# Reading a ferritin minibinder, one substitution at a time

Our starting design is a 67-residue minibinder that sets two helices against ferritin, the iron-storage protein.

Target sequence: MNTNRLSKKIEEILNFQVTKEAEAAQIYLSYGCWADSEGYGGIANFLFRHCQEERDHMMKVMQYIMERGGTVQIKAIKAPPANPKNLQECFEKTFKHEVDNTNAIYDIVNLAHEEKDWATYNFAQWFVKEQIEEEKLVMELLDKLKIAGGPNASNESLLTLDTQLGKEPDSAPLARDASMENPE

Starting binder sequence: QERGYDDFDSPIEFFWYYLQQLKAEFGLDELSEDEFDDIASALYDALEAGEAYTLEEMREFIRRLRQ

Computed backbone of the complex, before any changes:
């Protein structure tokens, strides 16, 4: 008995998204490591938290595929891009990656709509809302960096920005030991 | 104030808009994905058949399915 409720096209696009979320996690991880090496501890923690969030997104898509009777395919992912030159480039590239992911989510929504796959259409709406917030968050980082002086920001301005970003909730402080801090 | 079927740009927009309210009312988010899809598909088929053009008609349809 075939219990797979997903069409071939829907299963393929969801598996593509699994790989894309895994790649996103690696990008955030790489930029977080770079930020730490540059002395931006607050920004590094922000980026590491988003690495974990992208992995949670990957798992959410995987679980949906399996729940619908589909098969998850774990594929190789490409290495993250080269380290950014500075915070300006870091945030700009992060924003472009989030926009690219938003477009991939819209492709899922559009295919589900075409096929009248209402469960997948419903499932994807969570990601539509999440991407609005993800893009907005990065736009706010770019705006704060612009106020700090953009590519020419002084070390003092960058330290202030880093400290402000380090004051975000510790709901995912590298997601390793919530028992020692407030719950996530 | 309830928007009528003809106030939406498309049947799917009308369907989806009111399905969100009915999901909360009937606890449809507690269902498996397959169970949700079965209900949503049946409701959309009813809309295409001309049987569910108001929120109350959609509610009545779901109520019958859940019996």
């Amino acid at each position: 008995m075939n219990t797979n409720r997903l069409s071939k096209k829907i299963e393929e696009i969801l598996n593509f998204q699994v790989t894309k979320e895994a790649e996103a996690a690696q990008i955030y991880l790489s930029y977080g490591c770079w930020a730490d090496s540059e002395g931006y501890g607050g920004i590094a923690n922000f980026l590491f938290r988003h690495c974990q969030e992208e992995r949670d997104h990957m798992m959410k898509v995987m679980q949906y595929i399996m729940e619908r009777g589909g098969t998850v395919q774990i594929k190789a992912i490409k290495a993250p891009p080269a380290n950014p030159k500075n915070l300006q480039e870091c945030f700009e590239k992060t924003f472009k990656h989030e926009v690219d992911n938003t477009n991939a989510i819209y492709d899922i929504v559009n295919l589900a709509h075409e096929e009248k796959d209402w469960a997948t259409y419903n499932f994807a709406q969570w990601f539509v809302k999440e991407q609005i917030e993800e893009e907005k968050l990065v736009m706010e980082l770019l705006d704060k960096l612009k106020i700090a002086g953009g590519p020419n920001a002084s070390n003092e301005s960058l330290l202030t920005l880093d400290t402000q970003l380090g004051k975000e909730p510790d709901s995912a402080p590298l997601a390793r030991d919530a028992s020692m801090e407030n719950p996530e | 104030q309830e928007r009528g079927y003809d106030d939406f740009d498309s049947p799917i927009e009308f369907f989806w808009y009111y399905l969100q309210q009915l999901k909360a009312e009937f606890g449809l988010d507690e269902l498996s994905e397959d169970e949700f899809d079965d209900i949503a598909s049946a409701l959309y088929d009813a809309l295409e058949a001309g049987e569910a053009y108001t929120l109350e008609e959609m509610r009545e349809f779901i109520r019958r399915l859940r019996q």

The binder's first helix brings I12, F15 and W16 to a target patch formed by H113, W118, Y121 and N122. Its second helix also lies against W118, and presents the acidic D34, D37 and D38 toward the target's R5 and R68.

All structures and binding changes here are computed, and none has been confirmed by measurement. Each variant alters the binder and is compared with the working design, the best one so far.

## 1. F15L

Q: Binder F15 rests against target W118. Suppose F15L were introduced: what would happen to binding?

A: It would probably weaken sharply, and the model cannot place the binder reliably. Leucine is still hydrophobic, but may lack the broad, flat face needed beside tryptophan.

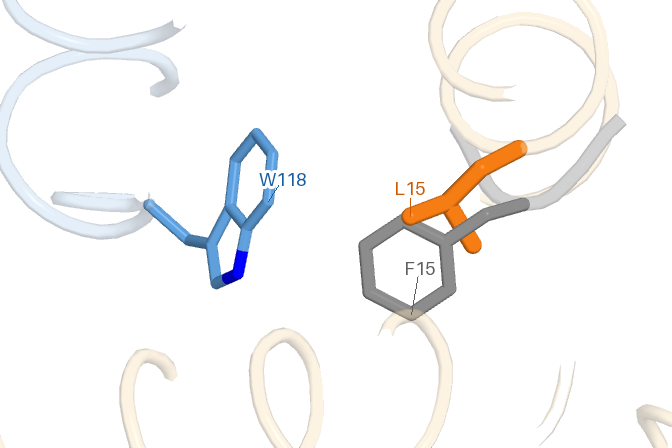
F15L beside target W118, with the old side chain in gray, the new one in orange and target residues in blue. Here and below, any dashes link polar atoms that lie close in one sampled model; the text follows the consensus of the predictions, so the two can differ.

## 2. A40M

Q: The small A40, on the second helix, also touches target W118. What's the verdict on A40M?

A: Unfavorable: much weaker predicted binding, with no dependable pose. If alanine already fills the space beside W118, methionine would have nowhere to go.

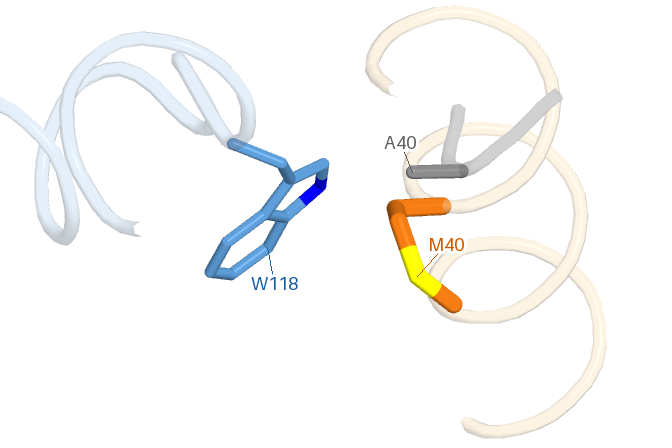
A40M next to target W118.

## 3. Y44W

Q: Binder Y44 lies against target K116 and W118. Does Y44W damage the interface?

A: No, binding likely holds. Tryptophan meets the same residues, suggesting that either aromatic ring serves. The working design keeps Y44.

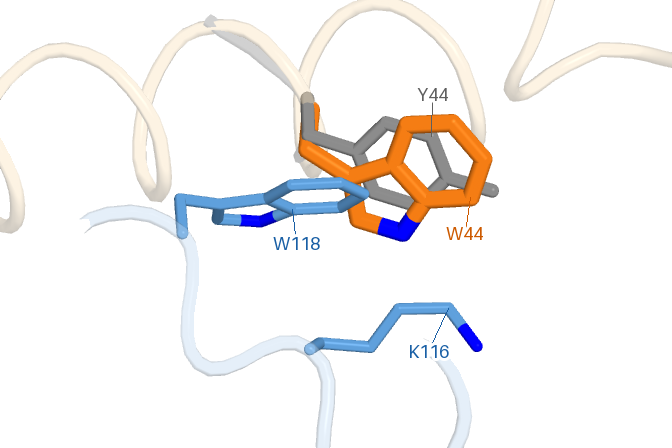
Y44W with target K116 and W118.

## 4. D34E

Q: Binder D34 leans on target R5 and forms salt bridges with R5 and R68. What is predicted for D34E?

A: Decline, and a steep one. The binder's placement becomes uncertain. Glutamate keeps the charge but adds a carbon, so the acid's exact position probably matters.

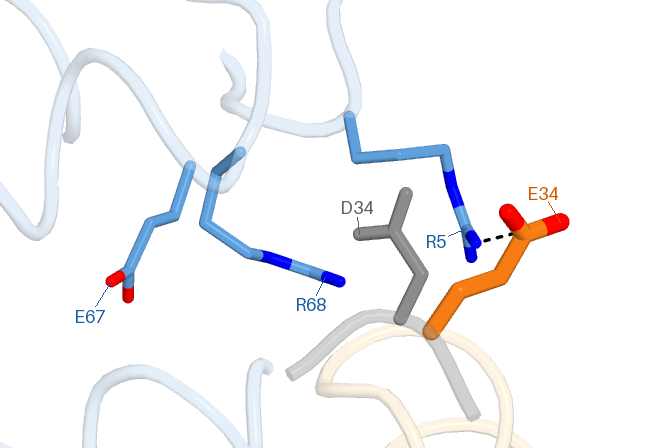
D34E near target R5, E67 and R68.

## 5. D37F

Q: Binder D37 sits near the target's like-charged D117, pairs with R5 and R68, touches A119 and hydrogen-bonds to the backbone of W118 and A119. What would D37F do?

A: It would likely weaken binding greatly, leaving no trustworthy pose. Phenylalanine can supply neither the salt bridges nor the hydrogen bonds, which probably outweighs any relief of repulsion from D117.

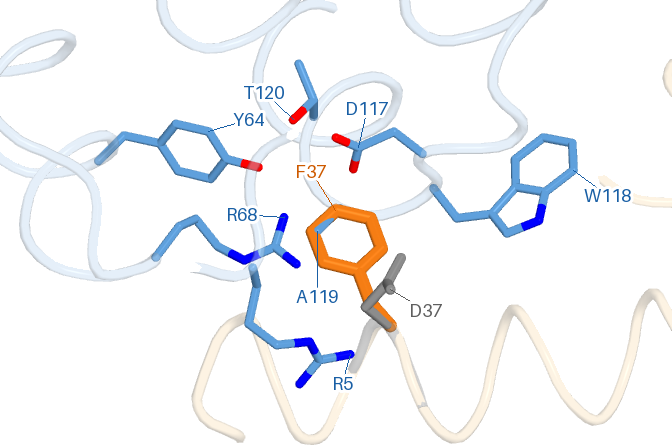
D37F laid onto the earlier design's pose, among target residues including R5, R68, W118 and A119.

## 6. I12F

Q: On the first helix, I12 contacts target H113 and W118. What's the verdict on I12F?

A: Favorable: much stronger predicted binding. F12 keeps those contacts and reaches target Y121, while binder E48 gains a salt bridge to target K116. A flat ring plausibly fits this aromatic patch better than a branched chain. I12F joins the working design.

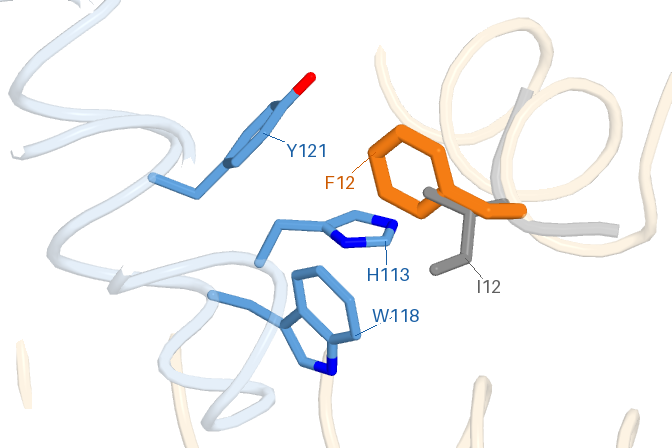
I12F with target H113, W118 and Y121.

## 7. D38W

Q: Binder D38 makes a salt bridge with target R5. Does D38W harm the interface?

A: Yes, binding likely suffers badly. Tryptophan finds no lasting contact with the target, so the design appears to give up a charge pair for nothing in return.

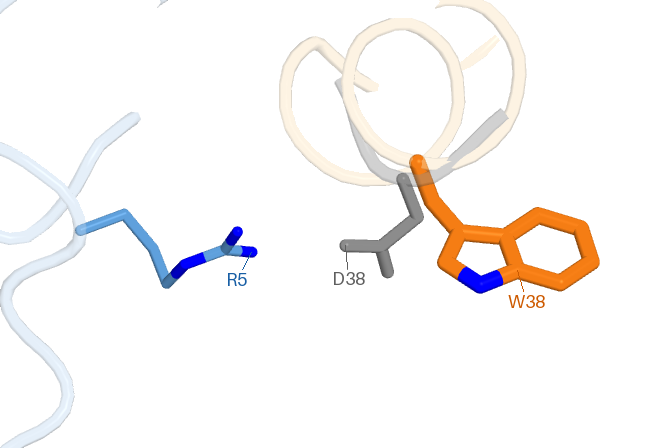
D38W near target R5.

## 8. S41E

Q: On the second helix, S41 only grazes target K116 and W118. What verdict sums up the prediction for S41E?

A: Decline. E41 settles against W118 without forming a salt bridge to K116. Putting an unpartnered charge beside a largely nonpolar ring may cost more than the contact earns.

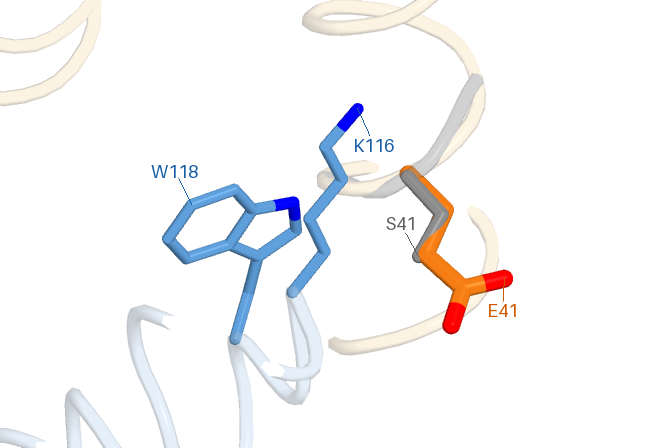
S41E with target K116 and W118.

## 9. F15Y

Q: Back to binder F15 and its contact with target W118. How would binding respond to F15Y?

A: It would probably drop a long way, and the docking becomes unreliable. Tyrosine adds only a hydroxyl, which may lack room or a partner. Together with F15L, this suggests a site wanting both phenylalanine's shape and its nonpolar character.

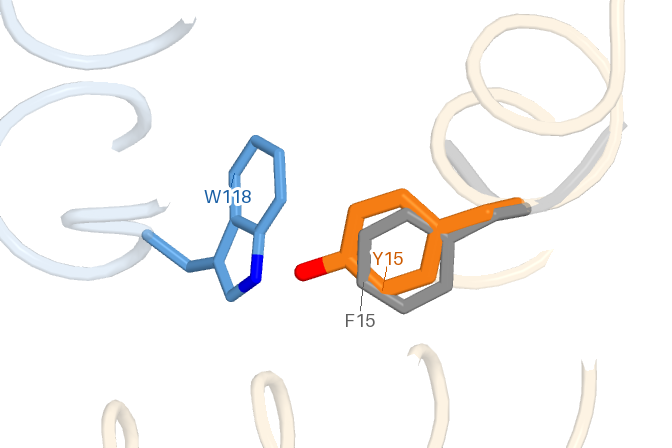
F15Y laid onto the earlier design's pose, beside target W118.

## 10. W16Y

Q: In the working design, W16 sits against target Y121 and N122. What's the verdict on W16Y?

A: Unfavorable: far weaker predicted binding, with no clear placement. Tyrosine's single ring may not cover this surface as tryptophan's fused rings do.

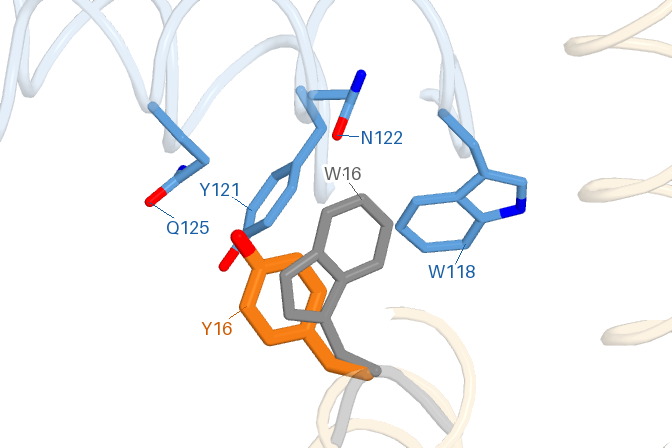
W16Y laid onto the earlier design's pose, with target W118, Y121, N122 and Q125.

## 11. D34Y

Q: Binder D34 pairs with the target's R5 and R68. Does D34Y hurt binding?

A: Yes, it likely suffers severely, and the model settles on no convincing arrangement. Tyrosine removes the charge and adds bulk. Taken with D34E, this points to a need for a short acid.

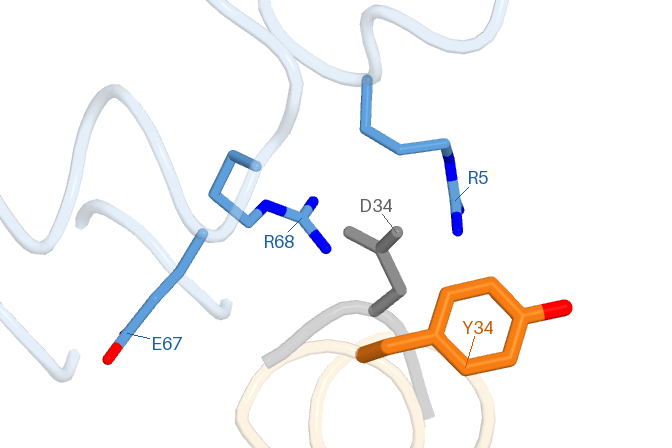
D34Y near target R5, E67 and R68.

## 12. S32D

Q: S32, in the loop before the binder's second helix, brushes target E67. What is expected of S32D?

A: Decline. D32 holds no steady contact with the target. Repulsion between the new acid and E67 is a reasonable guess at the cause.

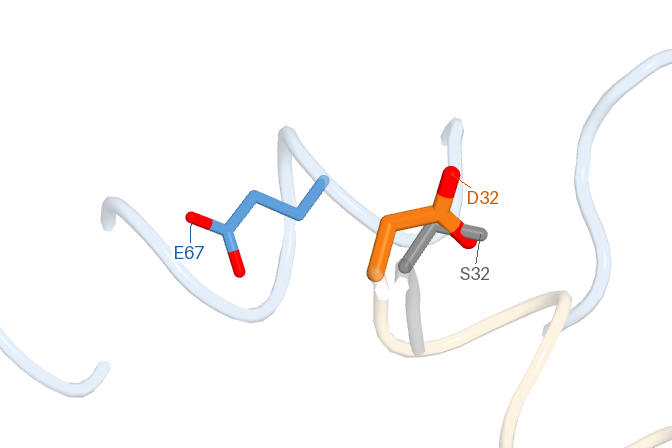
S32D near target E67.

## 13. D37R

Q: Binder D37 engages the target's R5, R68 and the backbone of W118 and A119, with acidic D117 close by. Suppose we introduce D37R: what happens?

A: Binding would probably weaken drastically, and the pose is left in doubt. Arginine might suit D117, but it would face other arginines and cannot accept the backbone's hydrogen bonds. Like D37F, it likely dismantles a network built around aspartate.

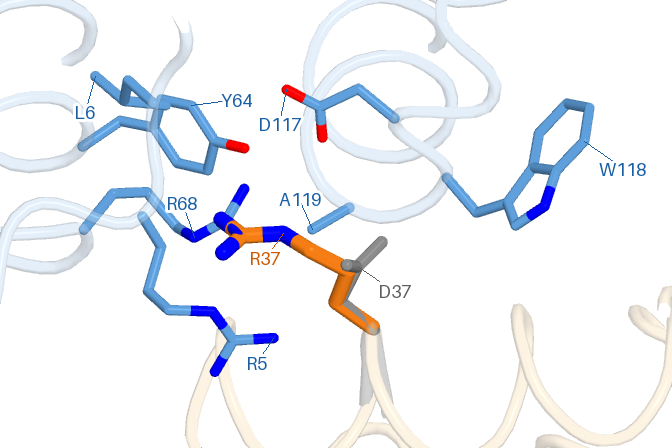
D37R laid onto the earlier design's pose, among target residues including R5, R68, D117 and W118.

## 14. E33A

Q: Binder E33 touches target Y64, E67 and R68. Its backbone hydrogen-bonds to E67, whose negative charge lies close to its own. What's the verdict on E33A?

A: Favorable: stronger predicted binding. A33 gives up Y64 but still touches E67 and R68 and keeps the backbone hydrogen bond. Elsewhere, binder D29 gains a hydrogen bond to target N122, and binder F36 reaches W118. Removing the repulsion probably lets the surfaces settle together. The working design now carries I12F/E33A.

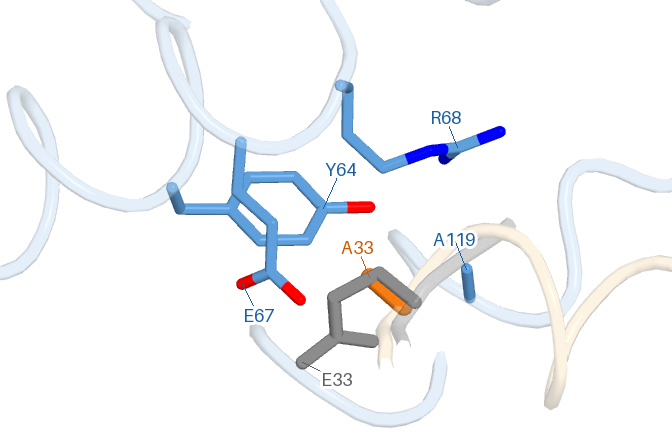
E33A with target Y64, E67, R68 and A119.

## 15. F12L

Q: Binder F12 contacts target H113, W118 and Y121. Does F12L damage the interface?

A: Yes, binding likely suffers. Leucine touches the same residues, though the hydrogen bond from binder D29 to target N122 disappears. Reaching Y121 is apparently not enough: phenylalanine outdoes both isoleucine and leucine, perhaps because its ring fits more closely.

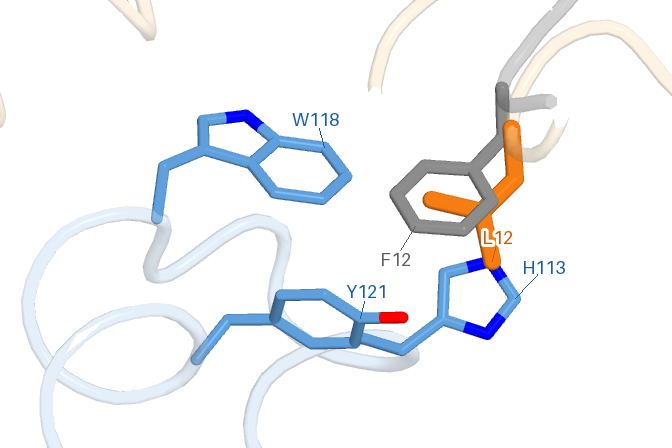
F12L with target H113, W118 and Y121.

## 16. W16M

Q: Binder W16 covers target Y121 and N122. What verdict describes the predicted effect of W16M?

A: Decline, a large one. M16 contacts W118 and Y121 but leaves N122. As with tyrosine, a smaller side chain seems unable to replace tryptophan's broad surface.

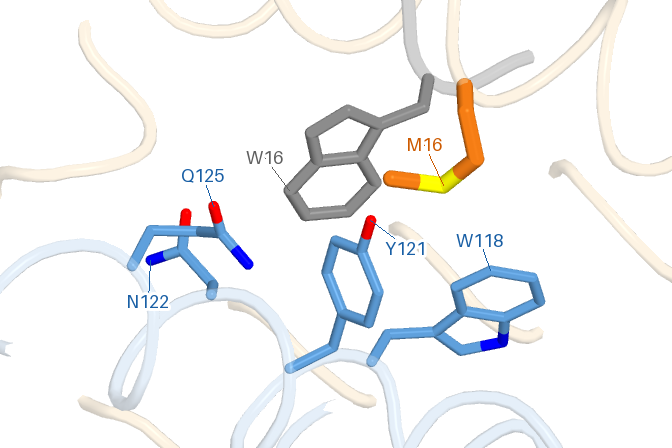
W16M with target W118, Y121, N122 and Q125.

## 17. D38S

Q: Binder D38 is salt-bridged to target R5. What would D38S do to binding?

A: It would probably weaken. Serine scarcely reaches R5, and binder D37 also loses its salt bridge to target R68. Both a small and a large neutral replacement fall short, so the charge likely matters, perhaps also by steadying the neighboring pairs.

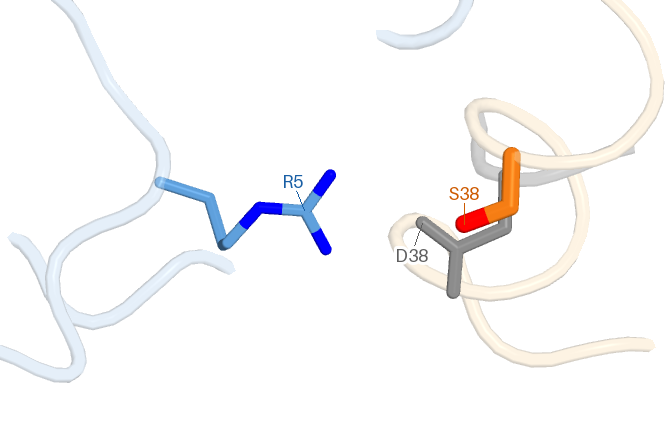
D38S near target R5.

## 18. F36M

Q: On the second helix, F36 nestles against target W118, A119 and N122. What's the verdict on F36M?

A: Unfavorable: much weaker predicted binding, with no pose to rely on. Flexible methionine may be a poor stand-in for a rigid ring spanning this patch.

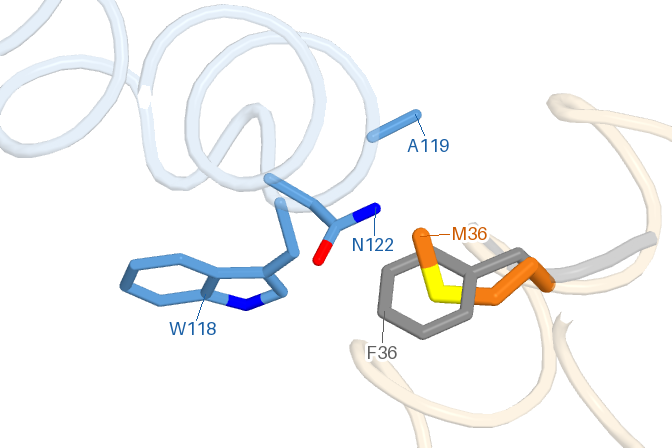
F36M with target W118, A119 and N122.

## What this target wants

The best design overall is I12F/E33A. It has a confidently modelled interface and is predicted to bind far better than the starting design.

Final binder sequence: QERGYDDFDSPFEFFWYYLQQLKAEFGLDELSADEFDDIASALYDALEAGEAYTLEEMREFIRRLRQ

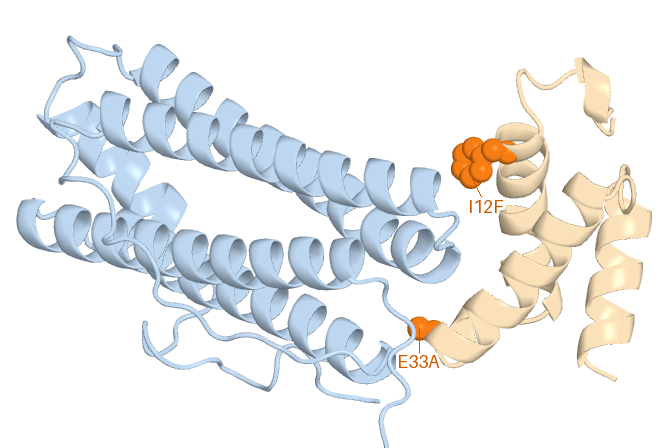
The final complex, with the target in pale blue, the binder in pale orange and the side chains that differ from the start as orange spheres.

The predictions favor a close aromatic fit around the target's W118 and its neighbors. On the binder, that means phenylalanine at 12, 15 and 36, tryptophan at 16, and a small alanine at 40. Position 44 accepts either tyrosine or tryptophan. Binder K23 and D29 add hydrogen bonds to target N122, though neither was varied.

Facing the target's R5 and R68, the predictions favor aspartates at binder positions 34, 37 and 38, with D37 also holding the target's backbone. Length seems to count along with charge, since even glutamate is a poor substitute at 34.

That preference for acids is local. The models disfavor them at binder positions 32 and 33, near target E67, and at 41, beside W118, preferring serine at 32 and 41 and alanine at 33. They also argue against adding bulk at 40, or trading the phenylalanines and W16 for the flexible or merely similar side chains tried here.